Engineer: The target is the Gp46 protein from Caudoviricetes: MAKLTKPKTTGLLHRDTVLATLLDNLLSKRRVTFEGVVPSEDTKIEIEVPTAWDLDSSWASLVSLSTPTLCTAWITKVSDTRLEVHVFHTAQVEIDIDVDVYILGKHIVSA

The starting minibinder is: SNYNIRLIRRILRELLEMMRMRRQGRMIDIRRVERLIRMIDEVLENGSDRELDLFLESLEVALENVYSDDTERTMREIDRILN

Predicted structure:
Amino acid sequence: MAKLTKPKTTGLLHRDTVLATLLDNLLSKRRVTFEGVVPSEDTKIEIEVPTAWDLDSSWASLVSLSTPTLCTAWITKVSDTRLEVHVFHTAQVEIDIDVDVYILGKHIVSA
Amino acid sequence: SNYNIRLIRRILRELLEMMRMRRQGRMIDIRRVERLIRMIDEVLENGSDRELDLFLESLEVALENVYSDDTERTMREIDRILN
């Protein structure tokens, strides 16, 4: 009758989980992939983010895969849990764009 | 004398400075952000139980003061915990 109901390091796992959660609520990285982006248009994808982020402290960056391309990216807030990630490029052809979204926020306790 | 404690201190200072720069509308170098993420991952992976307890306690101080413009005062409180 061997029953495993609790790990022996439960206390350490709890602290580590709390710590990782708090840090992720301050600074996280999300990769967003756009396939076949048409030039000279504002193209957007919505993504979900943890609740209670101060999106005024968020920003986006661009990761170009192999060729110099005039690309830009930005974010706008849709709701407390959703962002729009936007890309725009002038490459004269459809291209794939990877955007790294760095969310620098604060755990918001309404205080 | 303690590598992980110094890393924790650097992490917290960088977080506070980046939050301040963001509020001021200043650009943040992505390489600084990537380095910060690596430092965080290293501490979480390699820190002792005591070091991680100290990280959590000092992170709570940083969060309580995240909107303060007086980073040096906040770091003095953090240093009292990390000493």

Analyst: All structures and outcomes here come from computational predictions of the interface, not from measurements.

Engineer: Leu36, in the binder's second helix, rests against target Leu27. Is Leu36Thr expected to enhance or reduce affinity?

Analyst: It is expected to enhance it greatly, and this mutant becomes the template for further replacements. Thr36 still touches target Leu27, and binder Leu15 now reaches it too. A smaller side chain may let the helices settle around that leucine.

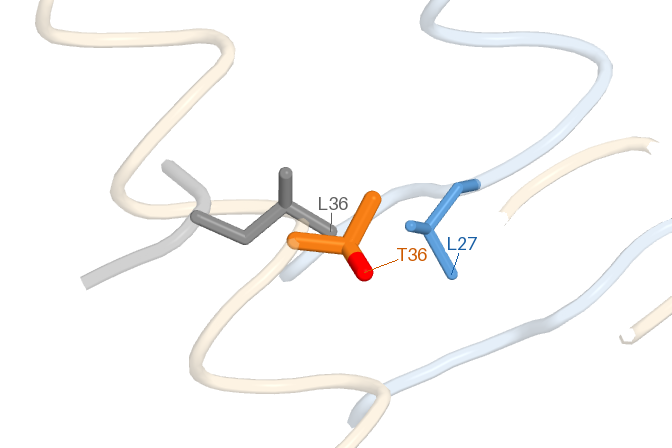
Leu36Thr, with the old side chain in gray, the new one in orange and target Leu27 in blue. Throughout, dashed lines are the polar contacts of just the one model drawn; some don't hold up in repeat predictions, and the text doesn't count them.

Engineer: Ile30, in the same helix, touches target Trp59 and Tyr102. Should Ile30Tyr be avoided?

Analyst: Yes, predicted binding drops, so the template stands. Tyr30 keeps both partners, and binder Leu63 gains target Ile108. These contacts don't explain the decline.

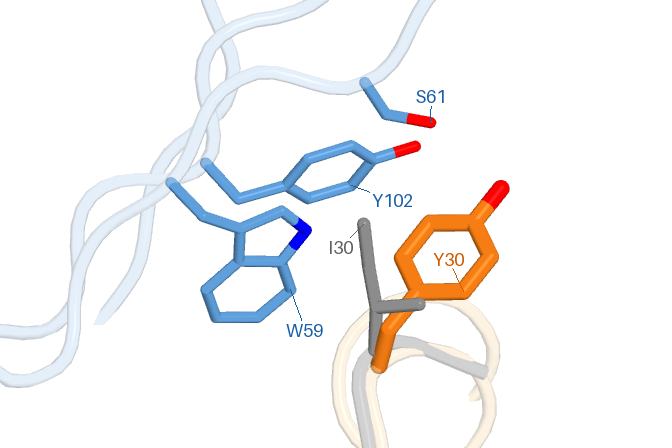
Ile30Tyr with target Trp59, Ser61 and Tyr102.

Engineer: Leu44, also in helix 2, lies against target Leu19 and Leu23. Does Leu44Ser enhance binding?

Analyst: No, it sharply reduces predicted binding. Ser44 only grazes target Asp16 and Leu19, and binder Ile37 loses target Tyr102. Serine is probably too small and polar to cover the two leucines.

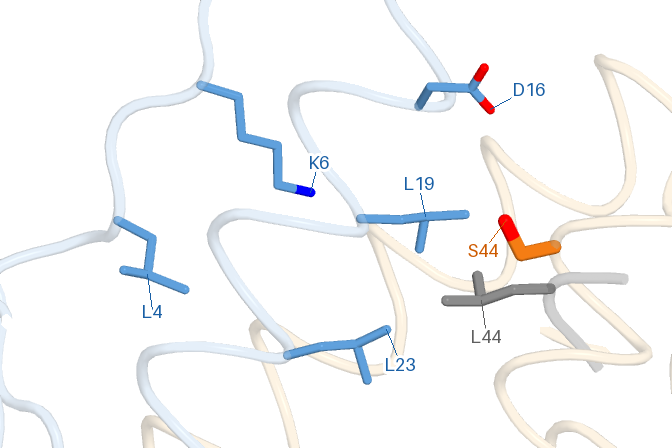
Leu44Ser with target Asp16, Leu19 and Leu23.

Engineer: Consider Leu56Glu in binder helix 3, where leucine contacts target Arg15, Val18 and Leu19. Does it raise, lower or preserve binding?

Analyst: It lowers modelled binding substantially. The binder shifts, Glu56 makes only glancing contacts, and binder Asp49 loses its salt bridge and backbone hydrogen bond to target Arg15. Despite that nearby arginine, the patch seems too hydrophobic for a carboxylate.

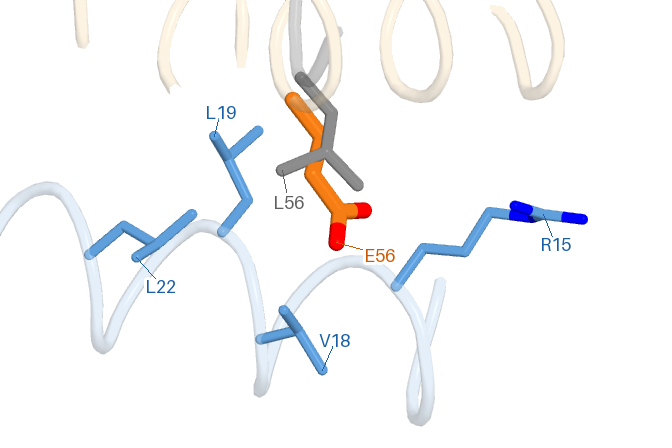
Leu56Glu with target Arg15, Val18, Leu19 and Leu22.

Engineer: Binder Glu34, in helix 2, touches and hydrogen-bonds to target Tyr102. Can Glu34Ser be regarded as beneficial?

Analyst: No, it is predicted to be inconsequential, and Glu34 stays. Serine keeps the contact without the hydrogen bond, suggesting that this bond contributes little.

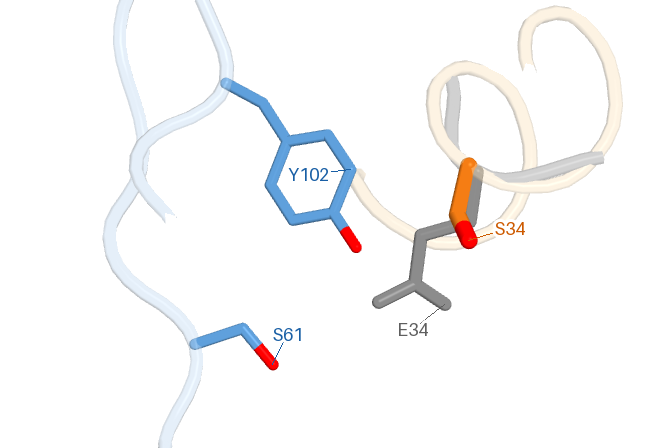
Glu34Ser with target Ser61 and Tyr102.

Engineer: Met19, in binder helix 1, leans on target Leu104. Is Met19His expected to strengthen or weaken binding?

Analyst: It is expected to strengthen it, and His19 joins the template. It keeps target Leu104, touches target Leu26 and hydrogen-bonds to that residue's backbone. Binder Ile28 gains a backbone hydrogen bond to target Trp59, while binder Glu34 switches its bond from target Tyr102 to Ser61. A compact ring that both packs and donates a hydrogen bond probably suits this spot.

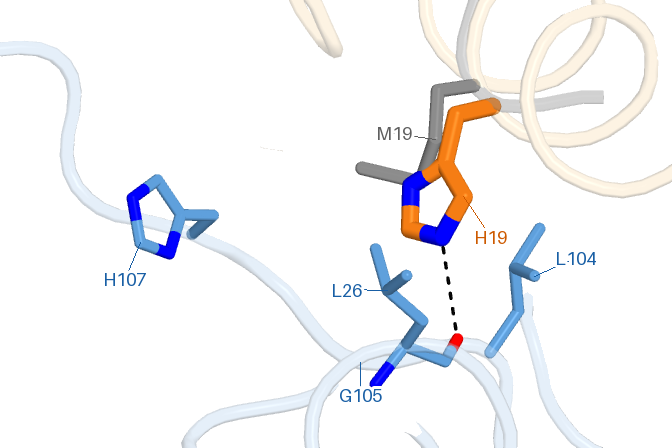
Met19His with target Leu26, Leu104 and Gly105.

Engineer: Binder Leu52, in helix 3, sits against target Arg15. Should Leu52Gly be avoided?

Analyst: Not necessarily; it is predicted to be neutral, though the template keeps leucine. Gly52 hardly reaches target Arg15 and Leu19, while binder Arg22 and Asp41 gain salt bridges to target Asp54 and Lys29, respectively. Either the side chain matters little or those bridges compensate.

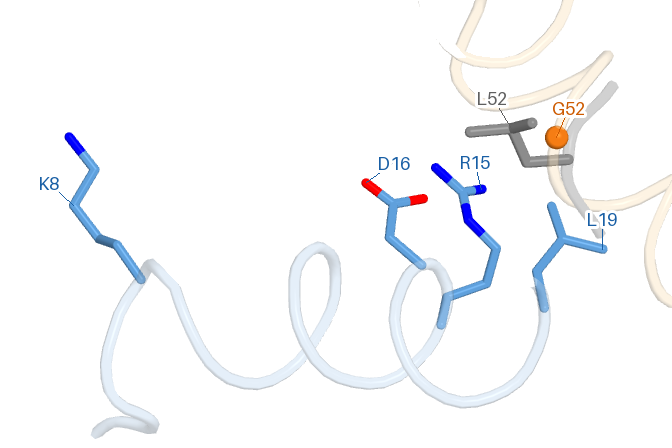
Leu52Gly with target Arg15 and Leu19.

Engineer: Binder Glu34 now hydrogen-bonds to target Ser61 and touches Tyr102. Does the Glu34Asp mutant improve binding?

Analyst: No, computed binding falls. Asp34 forms a salt bridge with target Lys29 and a hydrogen bond with Tyr102, but binder Ile28 loses its backbone bond to target Trp59, and binder Ile37 leaves target Tyr102. The shorter acid may gain its partners at its neighbours' expense.

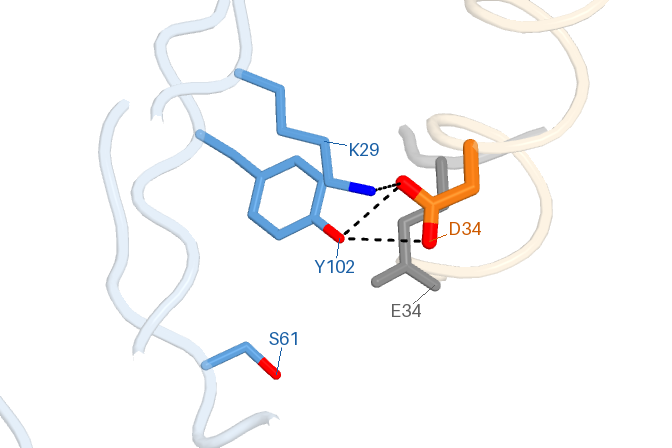
Glu34Asp with target Lys29, Ser61 and Tyr102.

Engineer: Take Met18Asn in binder helix 1, where methionine touches target Leu104. Does binding rise, fall or hold?

Analyst: It is predicted to fall steeply. No reliable bound arrangement emerges, so the new contacts are unknown. A short polar amide is presumably a poor substitute for methionine against leucine.

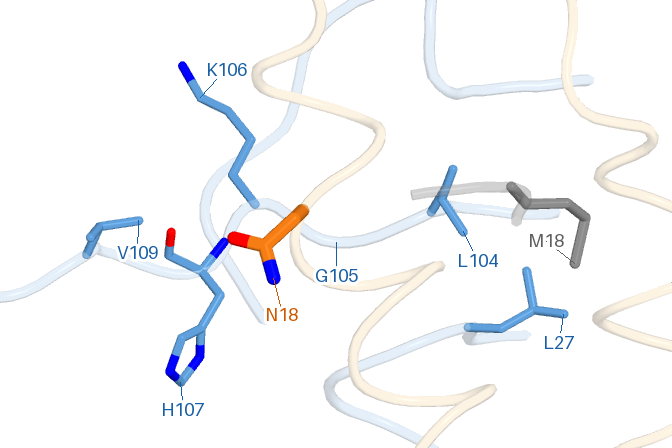
Met18Asn laid onto the template's pose, with target Leu27, Leu104 and Val109.

Engineer: Binder His19 touches target Leu26 and Leu104 and bonds to the Leu26 backbone. Can His19Trp be considered helpful?

Analyst: No, it is detrimental in the predictions. Trp19 keeps target Leu104 but bonds to the backbone of target Gly105 instead. Binder Leu15 loses target Leu26, and binder Ile28 loses its bond to target Trp59. The larger ring may disturb the surrounding fit.

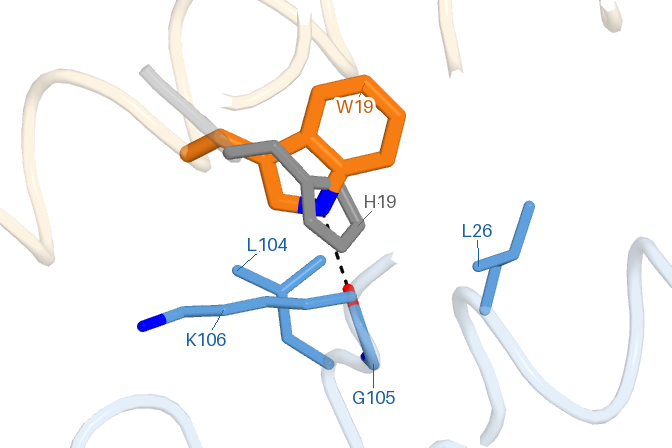
His19Trp with target Leu26, Leu104 and Gly105.

Engineer: Leu59, in binder helix 3, meets target Leu22 and Leu23. Is Leu59Arg expected to be affinity-enhancing or affinity-reducing?

Analyst: It is expected to be strongly reducing. Arg59 bonds to the backbone of target Leu22 and touches Leu26, but the binder moves and its His19 loses target Leu26. Accommodating a long, charged side chain among leucines likely forces the shift.

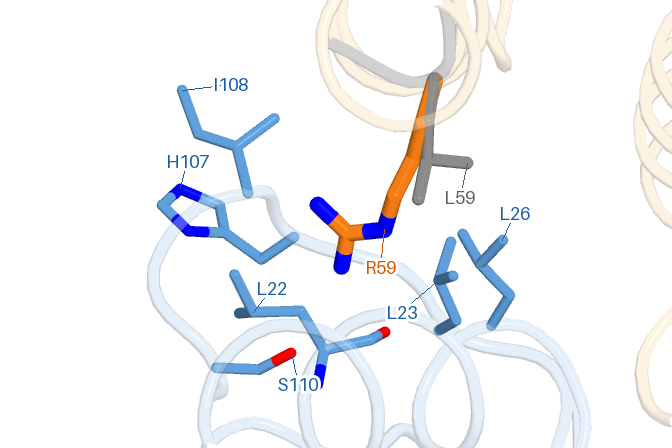
Leu59Arg with the earlier binder laid onto the new pose, beside target Leu22, Leu23 and Leu26.

Engineer: Binder Asp41, in helix 2, just brushes target Met1 and Lys3. Should Asp41Trp be avoided?

Analyst: Yes, predicted binding drops a long way. Trp41 finds no consistent partner, and binder Ile28 and Glu34 lose their hydrogen bonds to target Trp59 and Ser61, respectively. The bulky ring may unsettle the interface indirectly, though the contacts don't fully explain so large a loss.

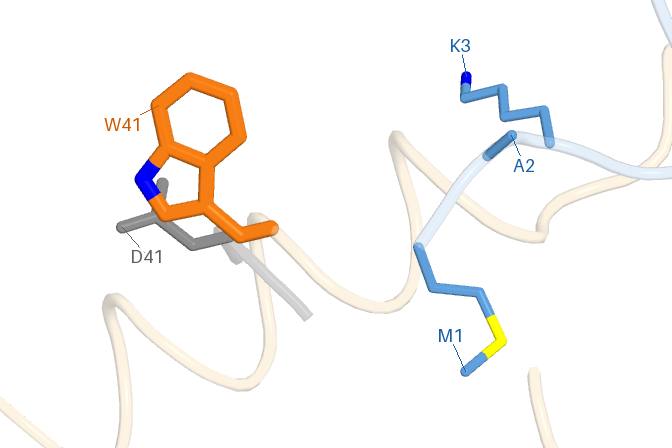
Asp41Trp with target Met1, Ala2 and Lys3.

Engineer: Return to binder His19, which contacts target Leu26 and Leu104. Does His19Leu enhance binding?

Analyst: No, it reduces modelled binding. The leucine retains only target Leu104, while binder Met18 loses that residue and binder Ile28 loses target Trp59. Methionine, tryptophan and leucine all lack histidine's bond to the target Leu26 backbone, which plausibly explains its advantage.

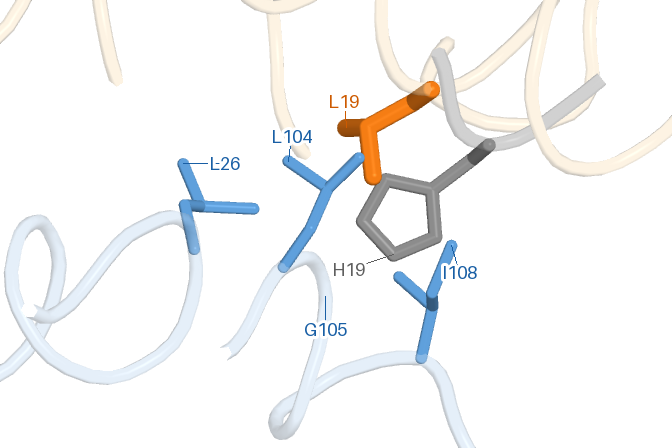
His19Leu with target Leu26, Leu104 and Gly105.

Engineer: Consider Leu15Trp in binder helix 1, where leucine nestles against target Leu26 and Leu27. Does it raise, lower or preserve binding?

Analyst: It lowers predicted binding severely, and the binder cannot be placed with confidence. Tryptophan is hydrophobic but probably too large for this space.

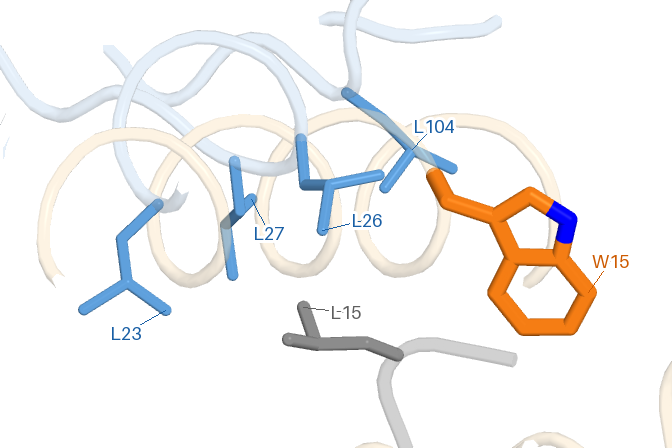
Leu15Trp laid onto the template's pose, with target Leu23, Leu26 and Leu27.

Engineer: Binder Ile37, in helix 2, contacts target Met1, Leu27, Lys29 and Tyr102. Can Ile37His be regarded as beneficial?

Analyst: Yes, it is predicted to be beneficial, and it enters the template. His37 keeps all those partners except Met1. Binder Arg22 gains a salt bridge to target Asp54 and a hydrogen bond to Ser57, although some packing elsewhere is lost. Histidine may suit this border between hydrophobic and polar surface, or the benefit may be indirect.

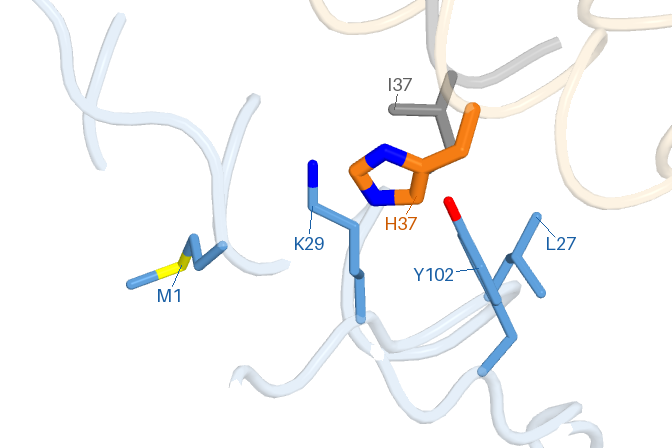
Ile37His with target Met1, Leu27, Lys29 and Tyr102.

Engineer: Asp53, in binder helix 3, forms a salt bridge with target Arg15. Is Asp53Thr expected to increase or decrease affinity?

Analyst: A large decrease is expected, with no trustworthy model of the complex. Threonine cannot supply the negative charge, so the salt bridge probably helps anchor this helix.

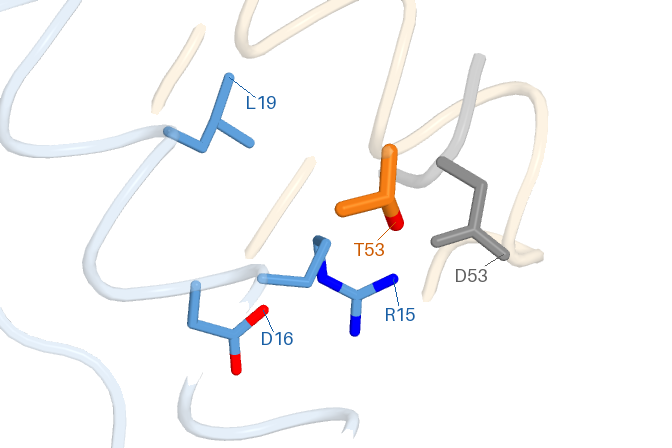
Asp53Thr laid onto the template's pose, with target Arg15, Asp16 and Leu19.

Engineer: Binder Thr36 rests on target Leu27. Is Thr36Tyr one to avoid?

Analyst: Yes, computed binding drops heavily, and the binder's placement becomes uncertain. With threonine well ahead of both leucine and tyrosine, space here appears tight.

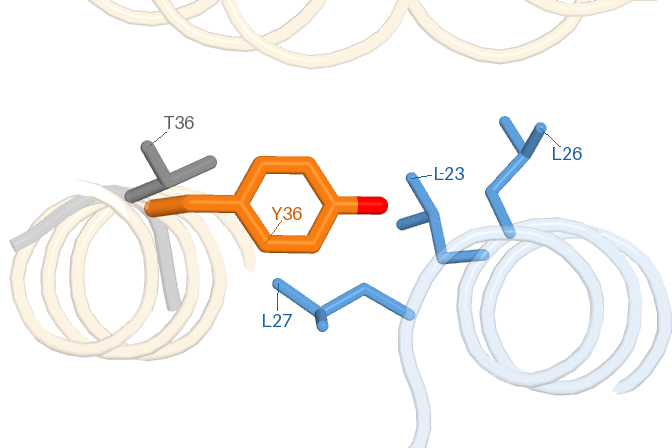
Thr36Tyr laid onto the template's pose, with target Leu23, Leu26 and Leu27.

Engineer: Binder Leu52 now touches target Arg15 and Leu19. Does Leu52Ile enhance binding?

Analyst: No, predicted binding is essentially unaltered, so leucine stays. Ile52 keeps only target Arg15; nearby, binder Leu56 gains packing while Phe55 loses some. Since glycine is also neutral, this position seems permissive.

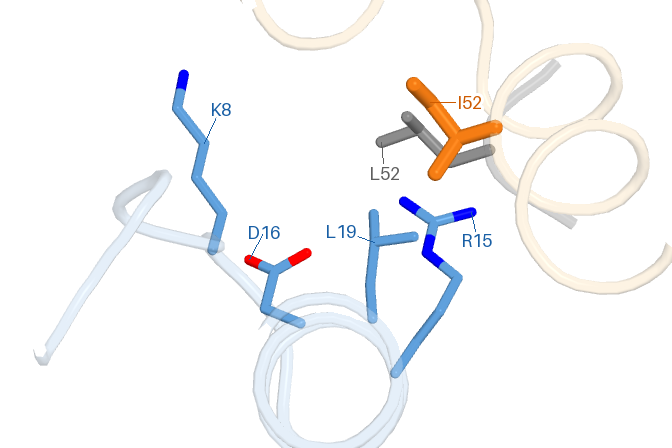
Leu52Ile with target Arg15 and Leu19.

Engineer: Take Leu44Phe, where the binder's leucine covers target Leu19 and Leu23. Does it raise, lower or preserve binding?

Analyst: It preserves predicted binding, and the template is unchanged. Phe44 keeps both leucines and adds target Ala20. Given the result with serine, hydrophobic coverage seems to matter more than exact shape.

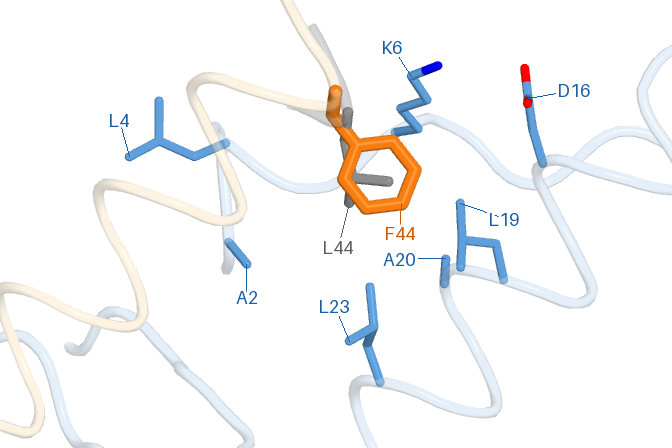
Leu44Phe with target Leu19, Ala20 and Leu23.

Engineer: Which design is best overall?

Analyst: Met19His+Leu36Thr+Ile37His, which has a confidently modelled interface and is predicted to bind far better than the start. Its sequence is: SNYNIRLIRRILRELLEMHRMRRQGRMIDIRRVERTHRMIDEVLENGSDRELDLFLESLEVALENVYSDDTERTMREIDRILN

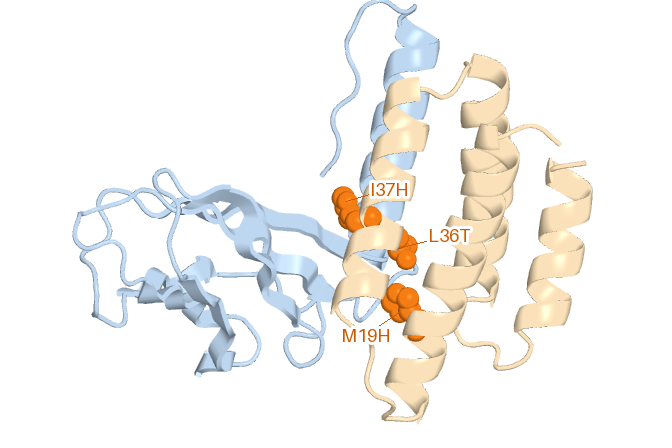
The final complex, with the target in pale blue, the binder in pale orange and the Met19His+Leu36Thr+Ile37His side chains as orange spheres.

Engineer: What does this target want from a binder?

Analyst: The predictions favor hydrophobic coverage of target Leu19, Leu22, Leu23, Leu26, Leu27 and Leu104. Binder Leu15, Met18, Leu56 and Leu59 supply much of it, along with leucine or phenylalanine at 44 and a small threonine at 36. They also favor particular polar residues on the binder: His19 bonding to the target Leu26 backbone, His37 beside target Lys29 and Tyr102, and Asp53 paired with target Arg15. Binder position 52 is tolerant, and 34 accepts serine.

On the binder, the predictions argue against charge at 56 or 59, short polar residues at 18 or 44, aspartate at 34, removing the acid at 53 and replacing His19. Large aromatics at 15, 30, 36 and 41 are also disfavored.